The binding site on the CopG protein from Hyphomicrobium posed a mixed chemical problem. Loops rich in methionine, cysteine and glycine offered nonpolar surface and exposed backbone, while lysines and acidic residues lay around them. A 64-residue minibinder had to accommodate both kinds of chemistry. Nothing was measured experimentally; all structures and binding effects were computational predictions.

Target: MITRRKVVAGIGAASACFIASAAQPTRAAGESLPAVTLHKDPNCDCCTEWGKHIQAAGFEVHAIQSKSVKALKDTLGVPKDLAGCHTAIVDGYVIEGHVPPDALLRLLKERPEAIGLAVAGMPMGSPGMGGTPEEYDVTLFTRTSRQSFGRYRASTRIG

Starting binder: QTREERFRRKLREFMREKGVSREELRRTVLSFYYDFMDLIRDNGLDVGLSNSQYYMAARKVIDE

Here is the predicted structure of the unmutated complex.
Amino acid sequence: MITRRKVVAGIGAASACFIASAAQPTRAAGESLPAVTLHKDPNCDCCTEWGKHIQAAGFEVHAIQSKSVKALKDTLGVPKDLAGCHTAIVDGYVIEGHVPPDALLRLLKERPEAIGLAVAGMPMGSPGMGGTPEEYDVTLFTRTSRQSFGRYRASTRIG
Amino acid sequence: QTREERFRRKLREFMREKGVSREELRRTVLSFYYDFMDLIRDNGLDVGLSNSQYYMAARKVIDE
């Protein structure tokens, strides 16, 4: 059966057979990822390196250098204790700090109702950071709540 | 003396002079990124490092 076919309206028995065939437009194979708008301080080297990790994962990254990234975080509702060194916007989500590409891809697949994801500070070994890798949380946050979106070391989910 | 070594020396001196504990500095560095950047600027600790270099150097001080 061709997945492009619309559900046939008005046929009760036939429509029951096609529960999932509610004629959704089939997206092309290899659908491109949304663009990443990266807001960073002009002299933030780790922010630039993070952008490269995101780009290597298949995203198009547009970097904007700004002296007002702190003010942007306030406007977007990023809590002070979740703030990292940069703030990105991806398809309406706020991506705060050194969020691993795996978590970003999972966010875009699941599309939860949230402001976005945050990695507080600059954990060693996180995407764009050097040093001996340490464990860190990726936090899914709203204005009023936070929950874990996975525990990571380097770029790898470990819980 | 490298710029990183000079920064760590200045940071230790700052901590001693201002009575800033290692634990207090650790919390600032790990969870309050812009407070850490303000600390460097406002207390004469700038030696021309990048943001990641300041962070890594501070981690050596707080983790030692």
């Amino acid at each position: 059966m061709i997945t492009r076919r619309k559900v046939v309206a008005g046929i009760g028995a036939a429509s029951a057979c096609f529960i999932a065939s509610a004629a959704q437009p089939t997206r092309a194979a290899g659908e491109s990822l949304p663009a990443v708008t990266l807001h960073k301080d002009p002299n933030c080297d780790c922010c630039t390196e993070w952008g490269k990790h995101i780009q290597a994962a298949g995203f198009e990254v547009h970097a904007i250098q700004s002296k007002s990234v702190k003010a942007l975080k306030d406007t977007l509702g990023v809590p002070k204790d979740l703030a990292g060194c940069h703030t990105a916007i991806v398809d309406g989500y706020v991506i705060e700090g050194h969020v691993p590409p795996d978590a970003l891809l999972r966010l875009l697949k699941e599309r939860p109702e949230a402001i976005g994801l945050a990695v507080a500070g600059m954990p060693m070994g996180s995407p764009g950071m050097g040093g001996t890798p340490e464990e860190y949380d990726v936090t899914l946050f709203t204005r009023t709540s936070r929950q874990s979106f996975g525990r990571y070391r380097a770029s790898t989910r470990i819980g | 003396q490298t710029r990183e070594e000079r920064f760590r020396r200045k940071l230790r001196e700052f901590m001693r002079e201002k009575g800033v504990s290692r634990e207090e500095l650790r919390r600032t560095v790990l969870s309050f990124y812009y407070d850490f950047m303000d600390l460097i600027r406002d207390n004469g600790l700038d030696v021309g490092l990048s943001n990641s270099q300041y962070y890594m150097a501070a981690r050596k001080v707080i983790d030692e």

Each step mutated the working design, the best binder up to that point, and was compared with it.

## Step 1: Y55R

Binder Tyr55, in helix 4, lay against target Met122 and Met129 and hydrogen-bonded to the Met122 backbone. Given Y55R, the binder was predicted to bind worse. No reliable complex emerged, perhaps because a flexible, charged side chain suited the methionines poorly.

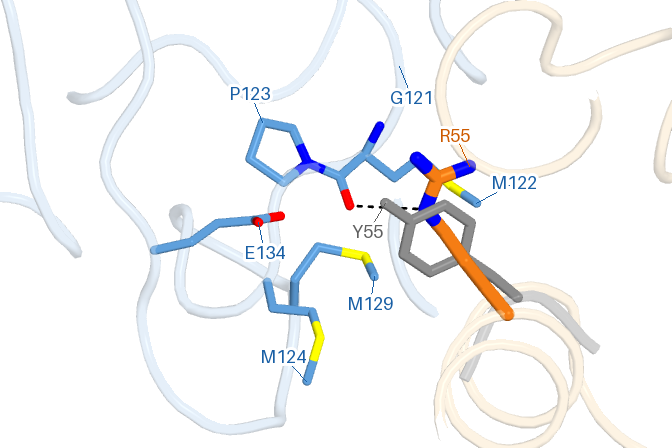
Y55R near target Met122 and Met129, with the old side chain gray, the new one orange and target residues blue. Dashes in these pictures mark polar contacts in a single prediction; a bond that most other predictions lack is treated as absent in the text.

## Step 2: Y34M and R59N

Binder Tyr34, in helix 3, rested on target Lys70 and Lys73; Arg59, in helix 4, touched target Met124 and formed a salt bridge with Glu134. The Y34M/R59N variant looked like a worse binder in the model. Its placement was uncertain. Losing the charge pair may have mattered, but neither mutation was tested alone.

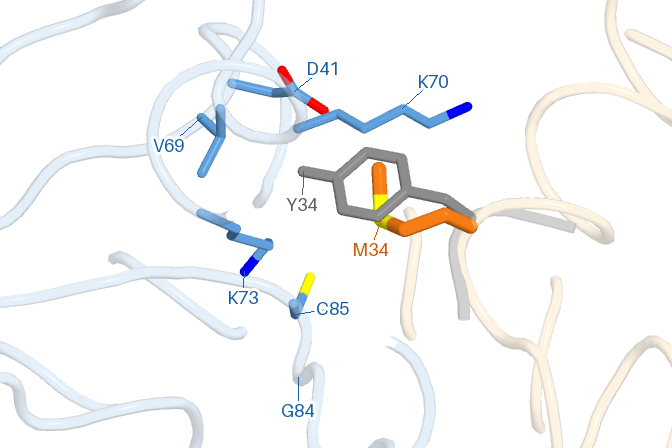
Y34M near target Lys70 and Lys73.

## Step 3: S52P

Binder Ser52, in helix 4, hydrogen-bonded to target Asp45 through both backbone and side chain, and touched Cys46 and Met129. Against the working design, S52P likely lost on predicted binding. No dependable pose was found. Proline lacks both an amide hydrogen and a hydroxyl, which probably removed the hold on Asp45.

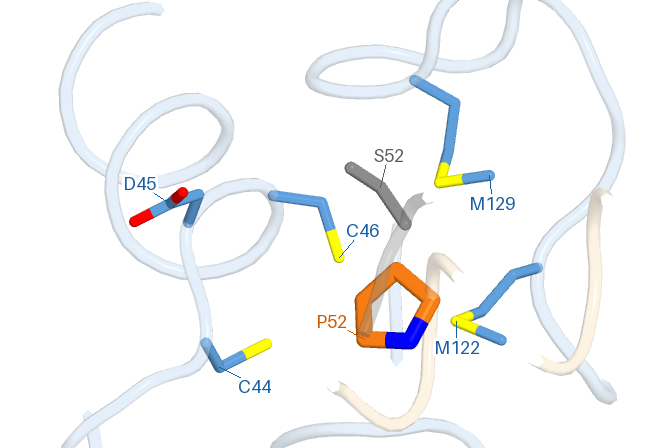
S52P near target Asp45 and Cys46.

## Step 4: Y33E

Binder Tyr33, in helix 3, covered target Gly84, Cys85 and Met122. Introducing Y33E left predicted affinity about unchanged, and it was not kept. Glutamate touched only Cys85, but the neighbors may have compensated: binder Phe32 traded target Asp81 for Met122, and binder Tyr34 reached target Asp74 and Lys80.

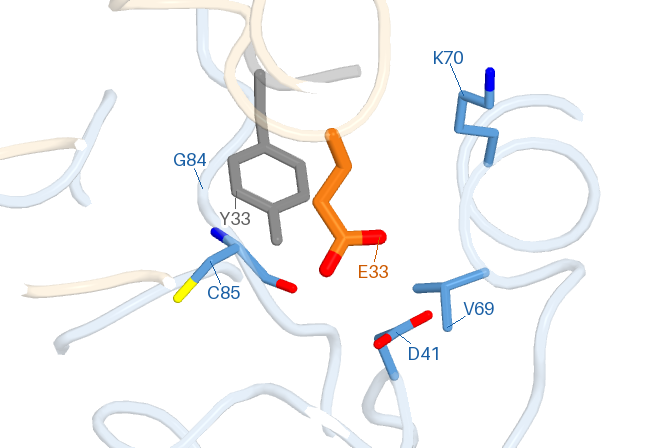
Y33E near target Gly84 and Cys85, with the old binder laid onto the new pose.

## Step 5: Y55L and R59Q

These mutations replaced the binder's ring on target Met122 and Met129 and its charged partner for target Glu134. With both, the binder was expected to bind far worse. It could not be placed reliably, plausibly because two neighboring anchors changed together.

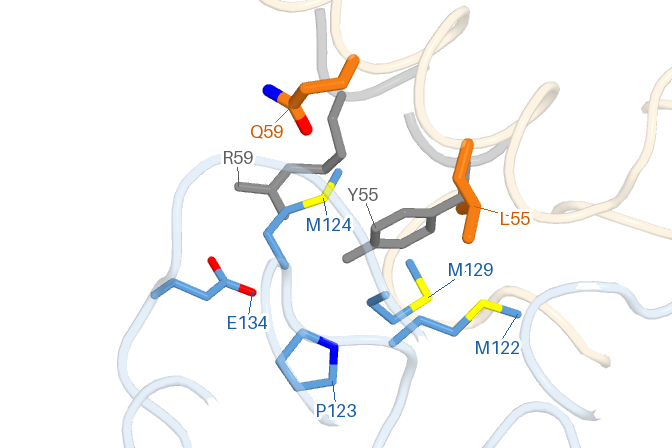
Y55L and R59Q near target Met122, Met124 and Glu134.

## Step 6: S50N and Y55F

Binder Ser50, in a loop, hydrogen-bonded to target Asp45, as Tyr55 did to the target Met122 backbone. The S50N/Y55F variant looked neither better nor worse in the model and was set aside. Both hydrogen bonds vanished, as did binder Asp38's salt bridge with target Lys70. Phe55 still touched Met122, and binder Leu30 gained a backbone hydrogen bond with target Gly121. The ring at 55 may have mattered more than its hydroxyl.

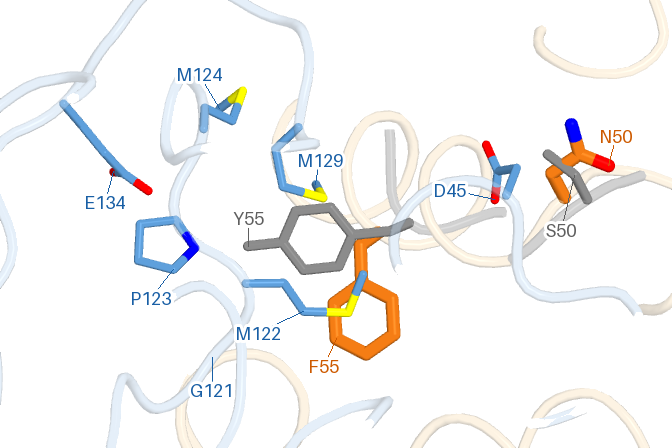
S50N and Y55F near target Asp45 and Met122.

## Step 7: F32W and R59M

Binder Phe32, in a loop, leaned on target Lys80 and Asp81, while Arg59 met target Met124 and Glu134. F32W with R59M likely lost on predicted binding. Neither new residue held a lasting contact, and binder Asp38 again parted from target Lys70, suggesting a broader loosening.

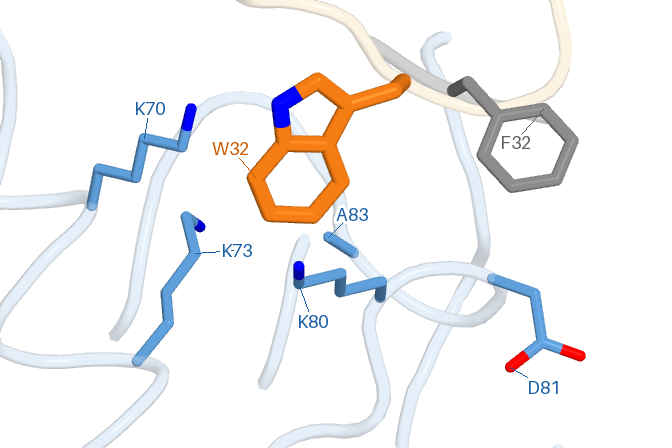
F32W near target Lys80 and Asp81.

## Step 8: Y33R

Introducing Y33R, in place of the binder's ring over target Gly84, Cys85 and Met122, decreased predicted affinity. Arginine kept the last two contacts, and binder Tyr34 gained target Val69. Since glutamate had been tolerated with fewer contacts, positive charge near the target's lysines may have been the problem.

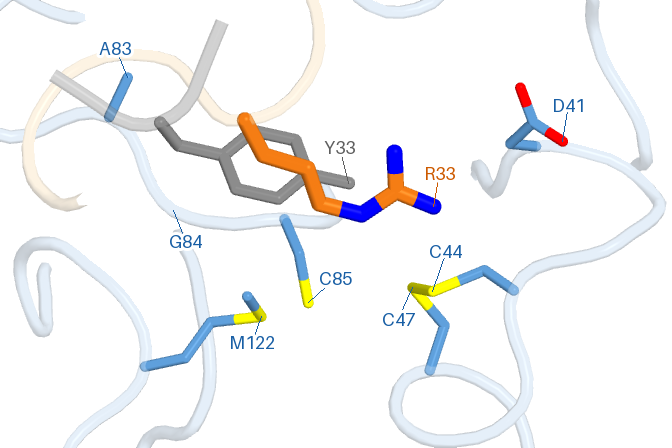
Y33R near target Gly84, Cys85 and Met122.

## Step 9: Y33L and Y55D

Binder Tyr33 and Tyr55 both touched target Met122. Given Y33L and Y55D, the binder was predicted to bind far worse. No trustworthy complex formed. Aspartate among methionines was a plausible cause, though its effect could not be separated from leucine's.

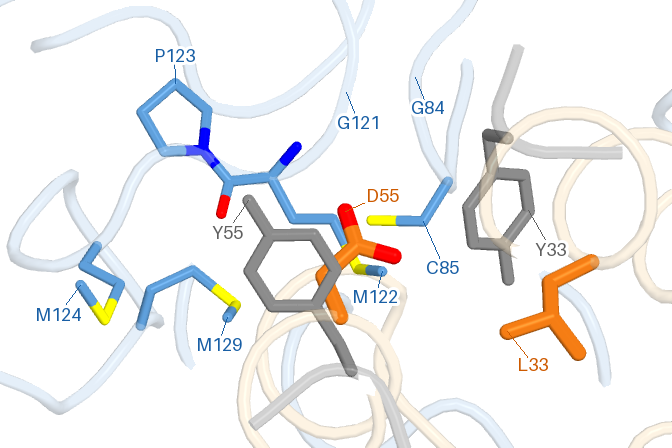
Y33L and Y55D near target Cys85 and Met122, with the variant laid onto the earlier pose.

## Step 10: Y33W and N51I

Binder Tyr33 spanned target Gly84, Cys85 and Met122, whereas Asn51, in helix 4, touched only target Cys44. The Y33W/N51I variant looked like a better binder in the model and became the working design. Trp33 lay on Met122. Ile51 contacted target Asp41, Asn43, Cys44 and Met122, with a backbone hydrogen bond to Asn43, and binder Tyr34 bonded to the Cys85 backbone. Added nonpolar burial probably helped, although the credit belonged to the pair.

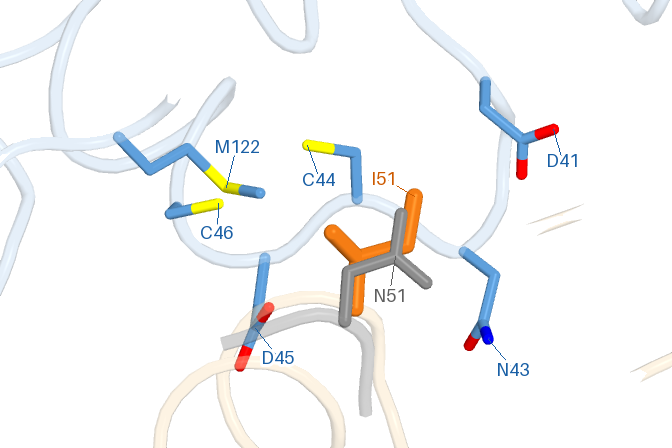
N51I near target Asn43, Cys44 and Met122.

## Step 11: S50N and D63N

Binder Ser50 hydrogen-bonded to target Asp45, and Asp63, in helix 4, only grazed target Met124. Against the working design, S50N with D63N likely lost heavily on predicted binding. Asn50 kept the hydrogen bond and Asn63 made no consistent contact, changes too small to explain the drop.

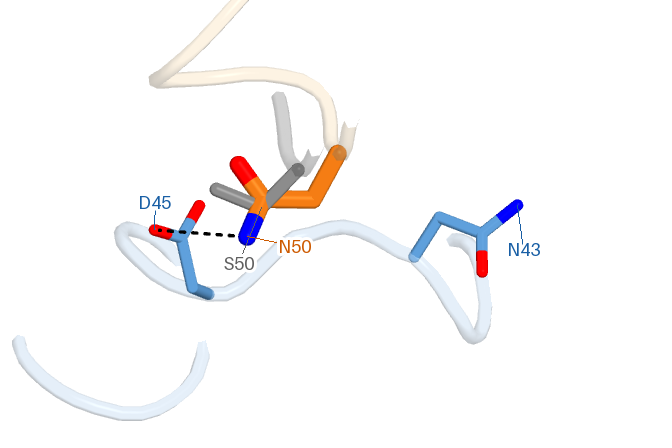
S50N near target Asn43 and Asp45.

## Step 12: Y34D

Binder Tyr34 rested on target Lys70 and Lys73 and hydrogen-bonded to the Cys85 backbone. Introducing Y34D increased predicted affinity, and it was carried forward. Aspartate still touched both lysines and formed a salt bridge with Lys73, while binder Trp33 gained target Gly84 and Gly121. These gains apparently outweighed losing the Cys85 bond and binder Asp35's salt bridge with target Lys80.

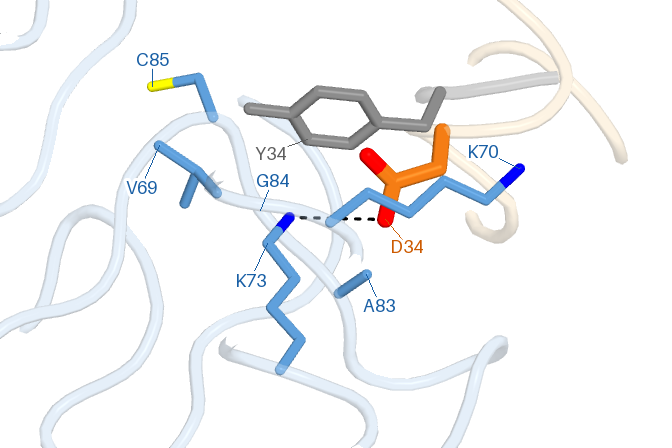
Y34D near target Lys70 and Lys73.

## Step 13: F32K and R59Q

Binder Phe32 touched target Lys80 and Asp81, and Arg59 paired with target Glu134. With F32K and R59Q, the binder was expected to bind far worse. Its position was unresolved. Neutral glutamine could not preserve the salt bridge, though lysine may also have contributed.

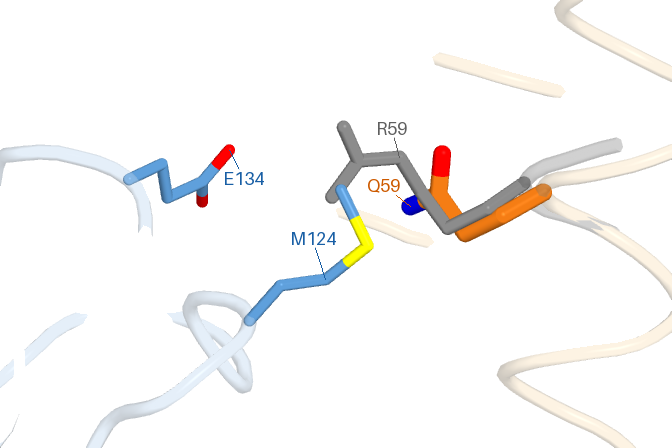
R59Q near target Met124 and Glu134.

## Step 14: F32Y and D34F

Binder Phe32 lay against target Lys80 and Asp81, and Asp34 paired with target Lys73. The F32Y/D34F variant looked like a much worse binder in the model. Tyr32 kept the same partners. Phe34 touched target Lys70, Lys73 and Cys85 without a salt bridge, and binder Trp33 lost target Gly84, Cys85 and Gly121. Binder Asp35 regained target Lys80, apparently too little to compensate.

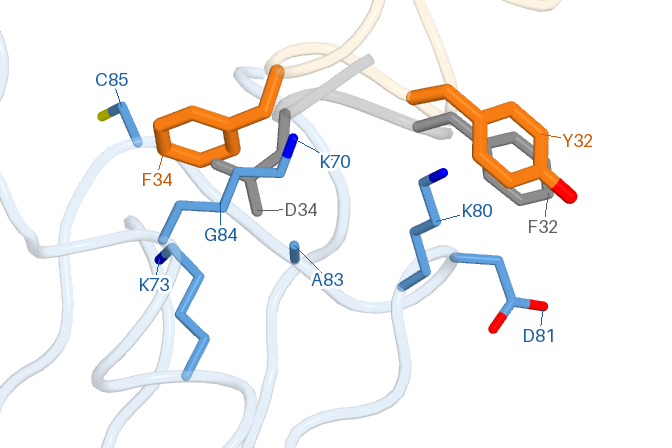
F32Y and D34F near target Lys73, Lys80 and Asp81.

## Step 15: D34P and S50E

Binder Asp34 held target Lys73, and Ser50 hydrogen-bonded to target Asp45. D34P with S50E likely lost by a wide margin on predicted binding. Proline touched target Lys70 and Ala83 but left Lys73, glutamate brought like charge beside Asp45, and binder Trp33 lost both target glycines. Any of these could have hurt, despite a new salt bridge from binder Arg41 to target Asp41.

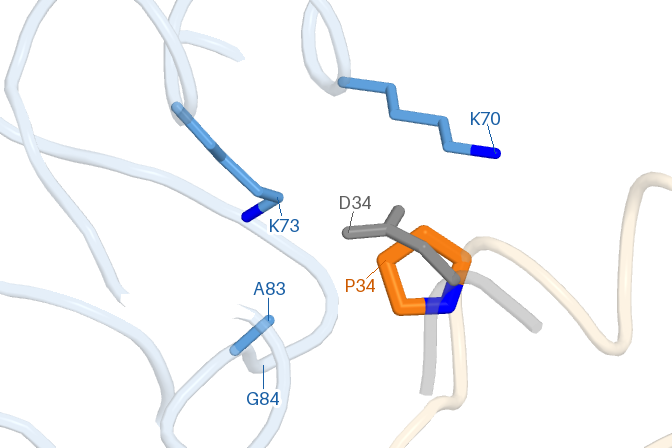
D34P near target Lys70, Lys73 and Ala83.

## Step 16: R59K

Binder Arg59 touched target Met124 and paired with Glu134. Introducing R59K sharply decreased predicted affinity. Lysine kept the salt bridge but missed Met124; binder Met56 also left Met124, and binder Trp33 left target Gly121. Charge alone seemed insufficient, and arginine's longer reach and flat guanidinium group may have helped seat the helix.

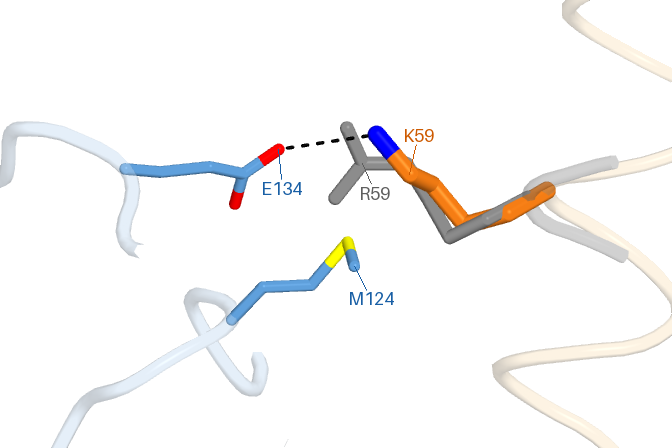
R59K near target Met124 and Glu134.

## Step 17: S50N and Y55R

Binder Ser50 bonded to target Asp45, and Tyr55 lay on target Met122 and Met129. Given S50N and Y55R, the binder was predicted to bind far worse. No credible pose appeared, echoing Y55R alone, although asparagine may have added to the loss.

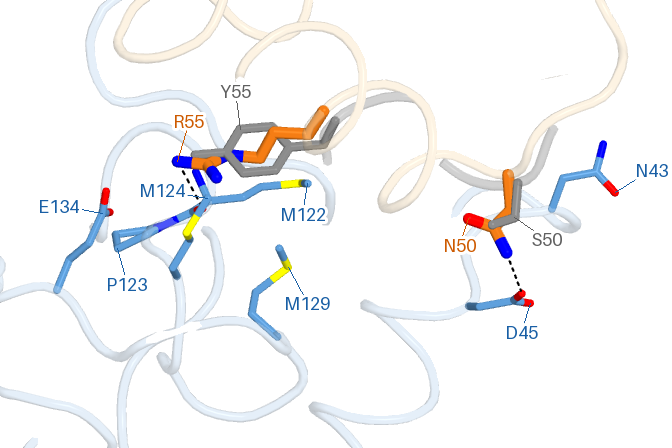
S50N and Y55R near target Asp45, Met122 and Met129.

## Step 18: W33S

Binder Trp33 covered target Gly84, Cys85, Gly121 and Met122. The W33S variant looked like a much worse binder in the model. Serine only brushed Cys85, and the binder shifted: its Phe32 left target Lys80 and Asp81, and its Asp34 moved from target Lys73 toward the like-charged Asp41. In this design, tryptophan's bulk probably kept its neighbors aligned.

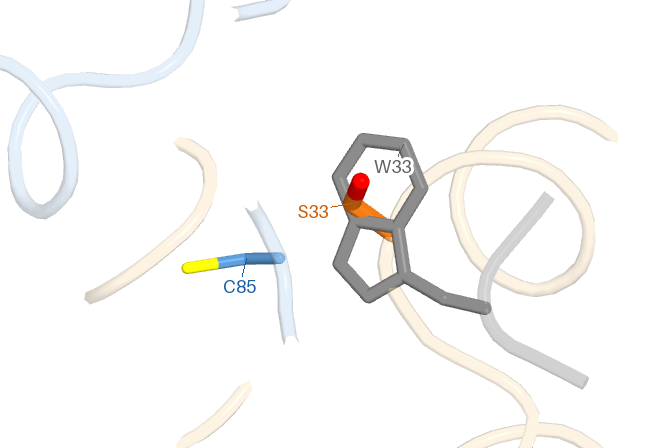
W33S near target Cys85, with the old binder laid onto the new pose.

## Step 19: F32R and S50Q

Binder Phe32 leaned on target Lys80 and Asp81, and Ser50 hydrogen-bonded to target Asp45. Against the working design, F32R with S50Q likely won on predicted binding, and both were kept. Arg32 retained the same partners without forming a salt bridge. Gln50 reached target Asn43 and bonded to the Asp45 backbone. Binder Ile51 traded target Asp41 for Cys46, and binder Trp33 lost target Gly121. Glutamine's neutral reach may have helped, but neither mutation was isolated.

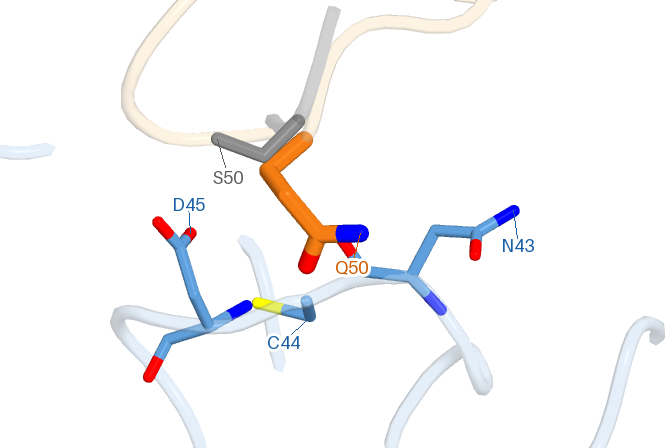
S50Q near target Asn43, Cys44 and Asp45.

## The final design and the target's preferences

The best design carried F32R, Y33W, Y34D, S50Q and N51I. It was predicted to bind far better than the start, with a confidently modelled interface.

Final binder: QTREERFRRKLREFMREKGVSREELRRTVLSRWDDFMDLIRDNGLDVGLQISQYYMAARKVIDE

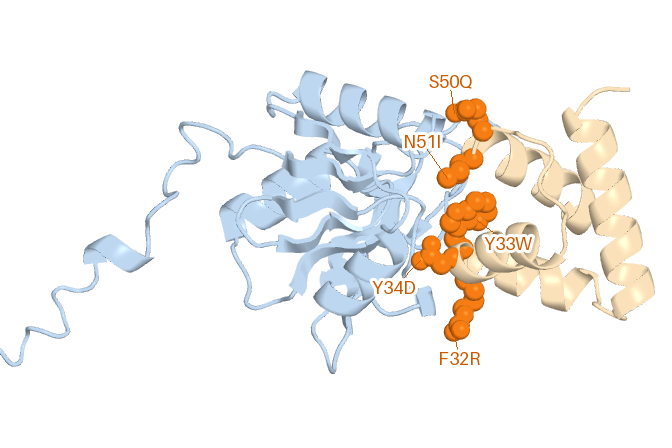
The final complex, with the target pale blue, the binder pale orange and side chains that differ from the start as orange spheres.

The predictions favored nonpolar cover around target Met122, supplied by binder Trp33, Ile51 and an aromatic ring at 55, with binder Met56 on target Met124. Beside target Asp45, they favored neutral hydrogen-bond donors: binder Ser52 and, in the best combination, Gln50. At the edges, binder Asp34 and Asp38 answered target Lys73 and Lys70, and binder Arg59 answered target Glu134. Arginine at binder position 32, against target Lys80 and Asp81, was supported only together with Gln50.

Single mutations argued against arginine at binder positions 33 or 55, serine at 33, proline at 52 and even the conservative lysine at 59. Paired mutations suggested, less firmly, avoiding an acid at 50, a neutral residue at 59, and loss of the ring at 55 or the acid at 34.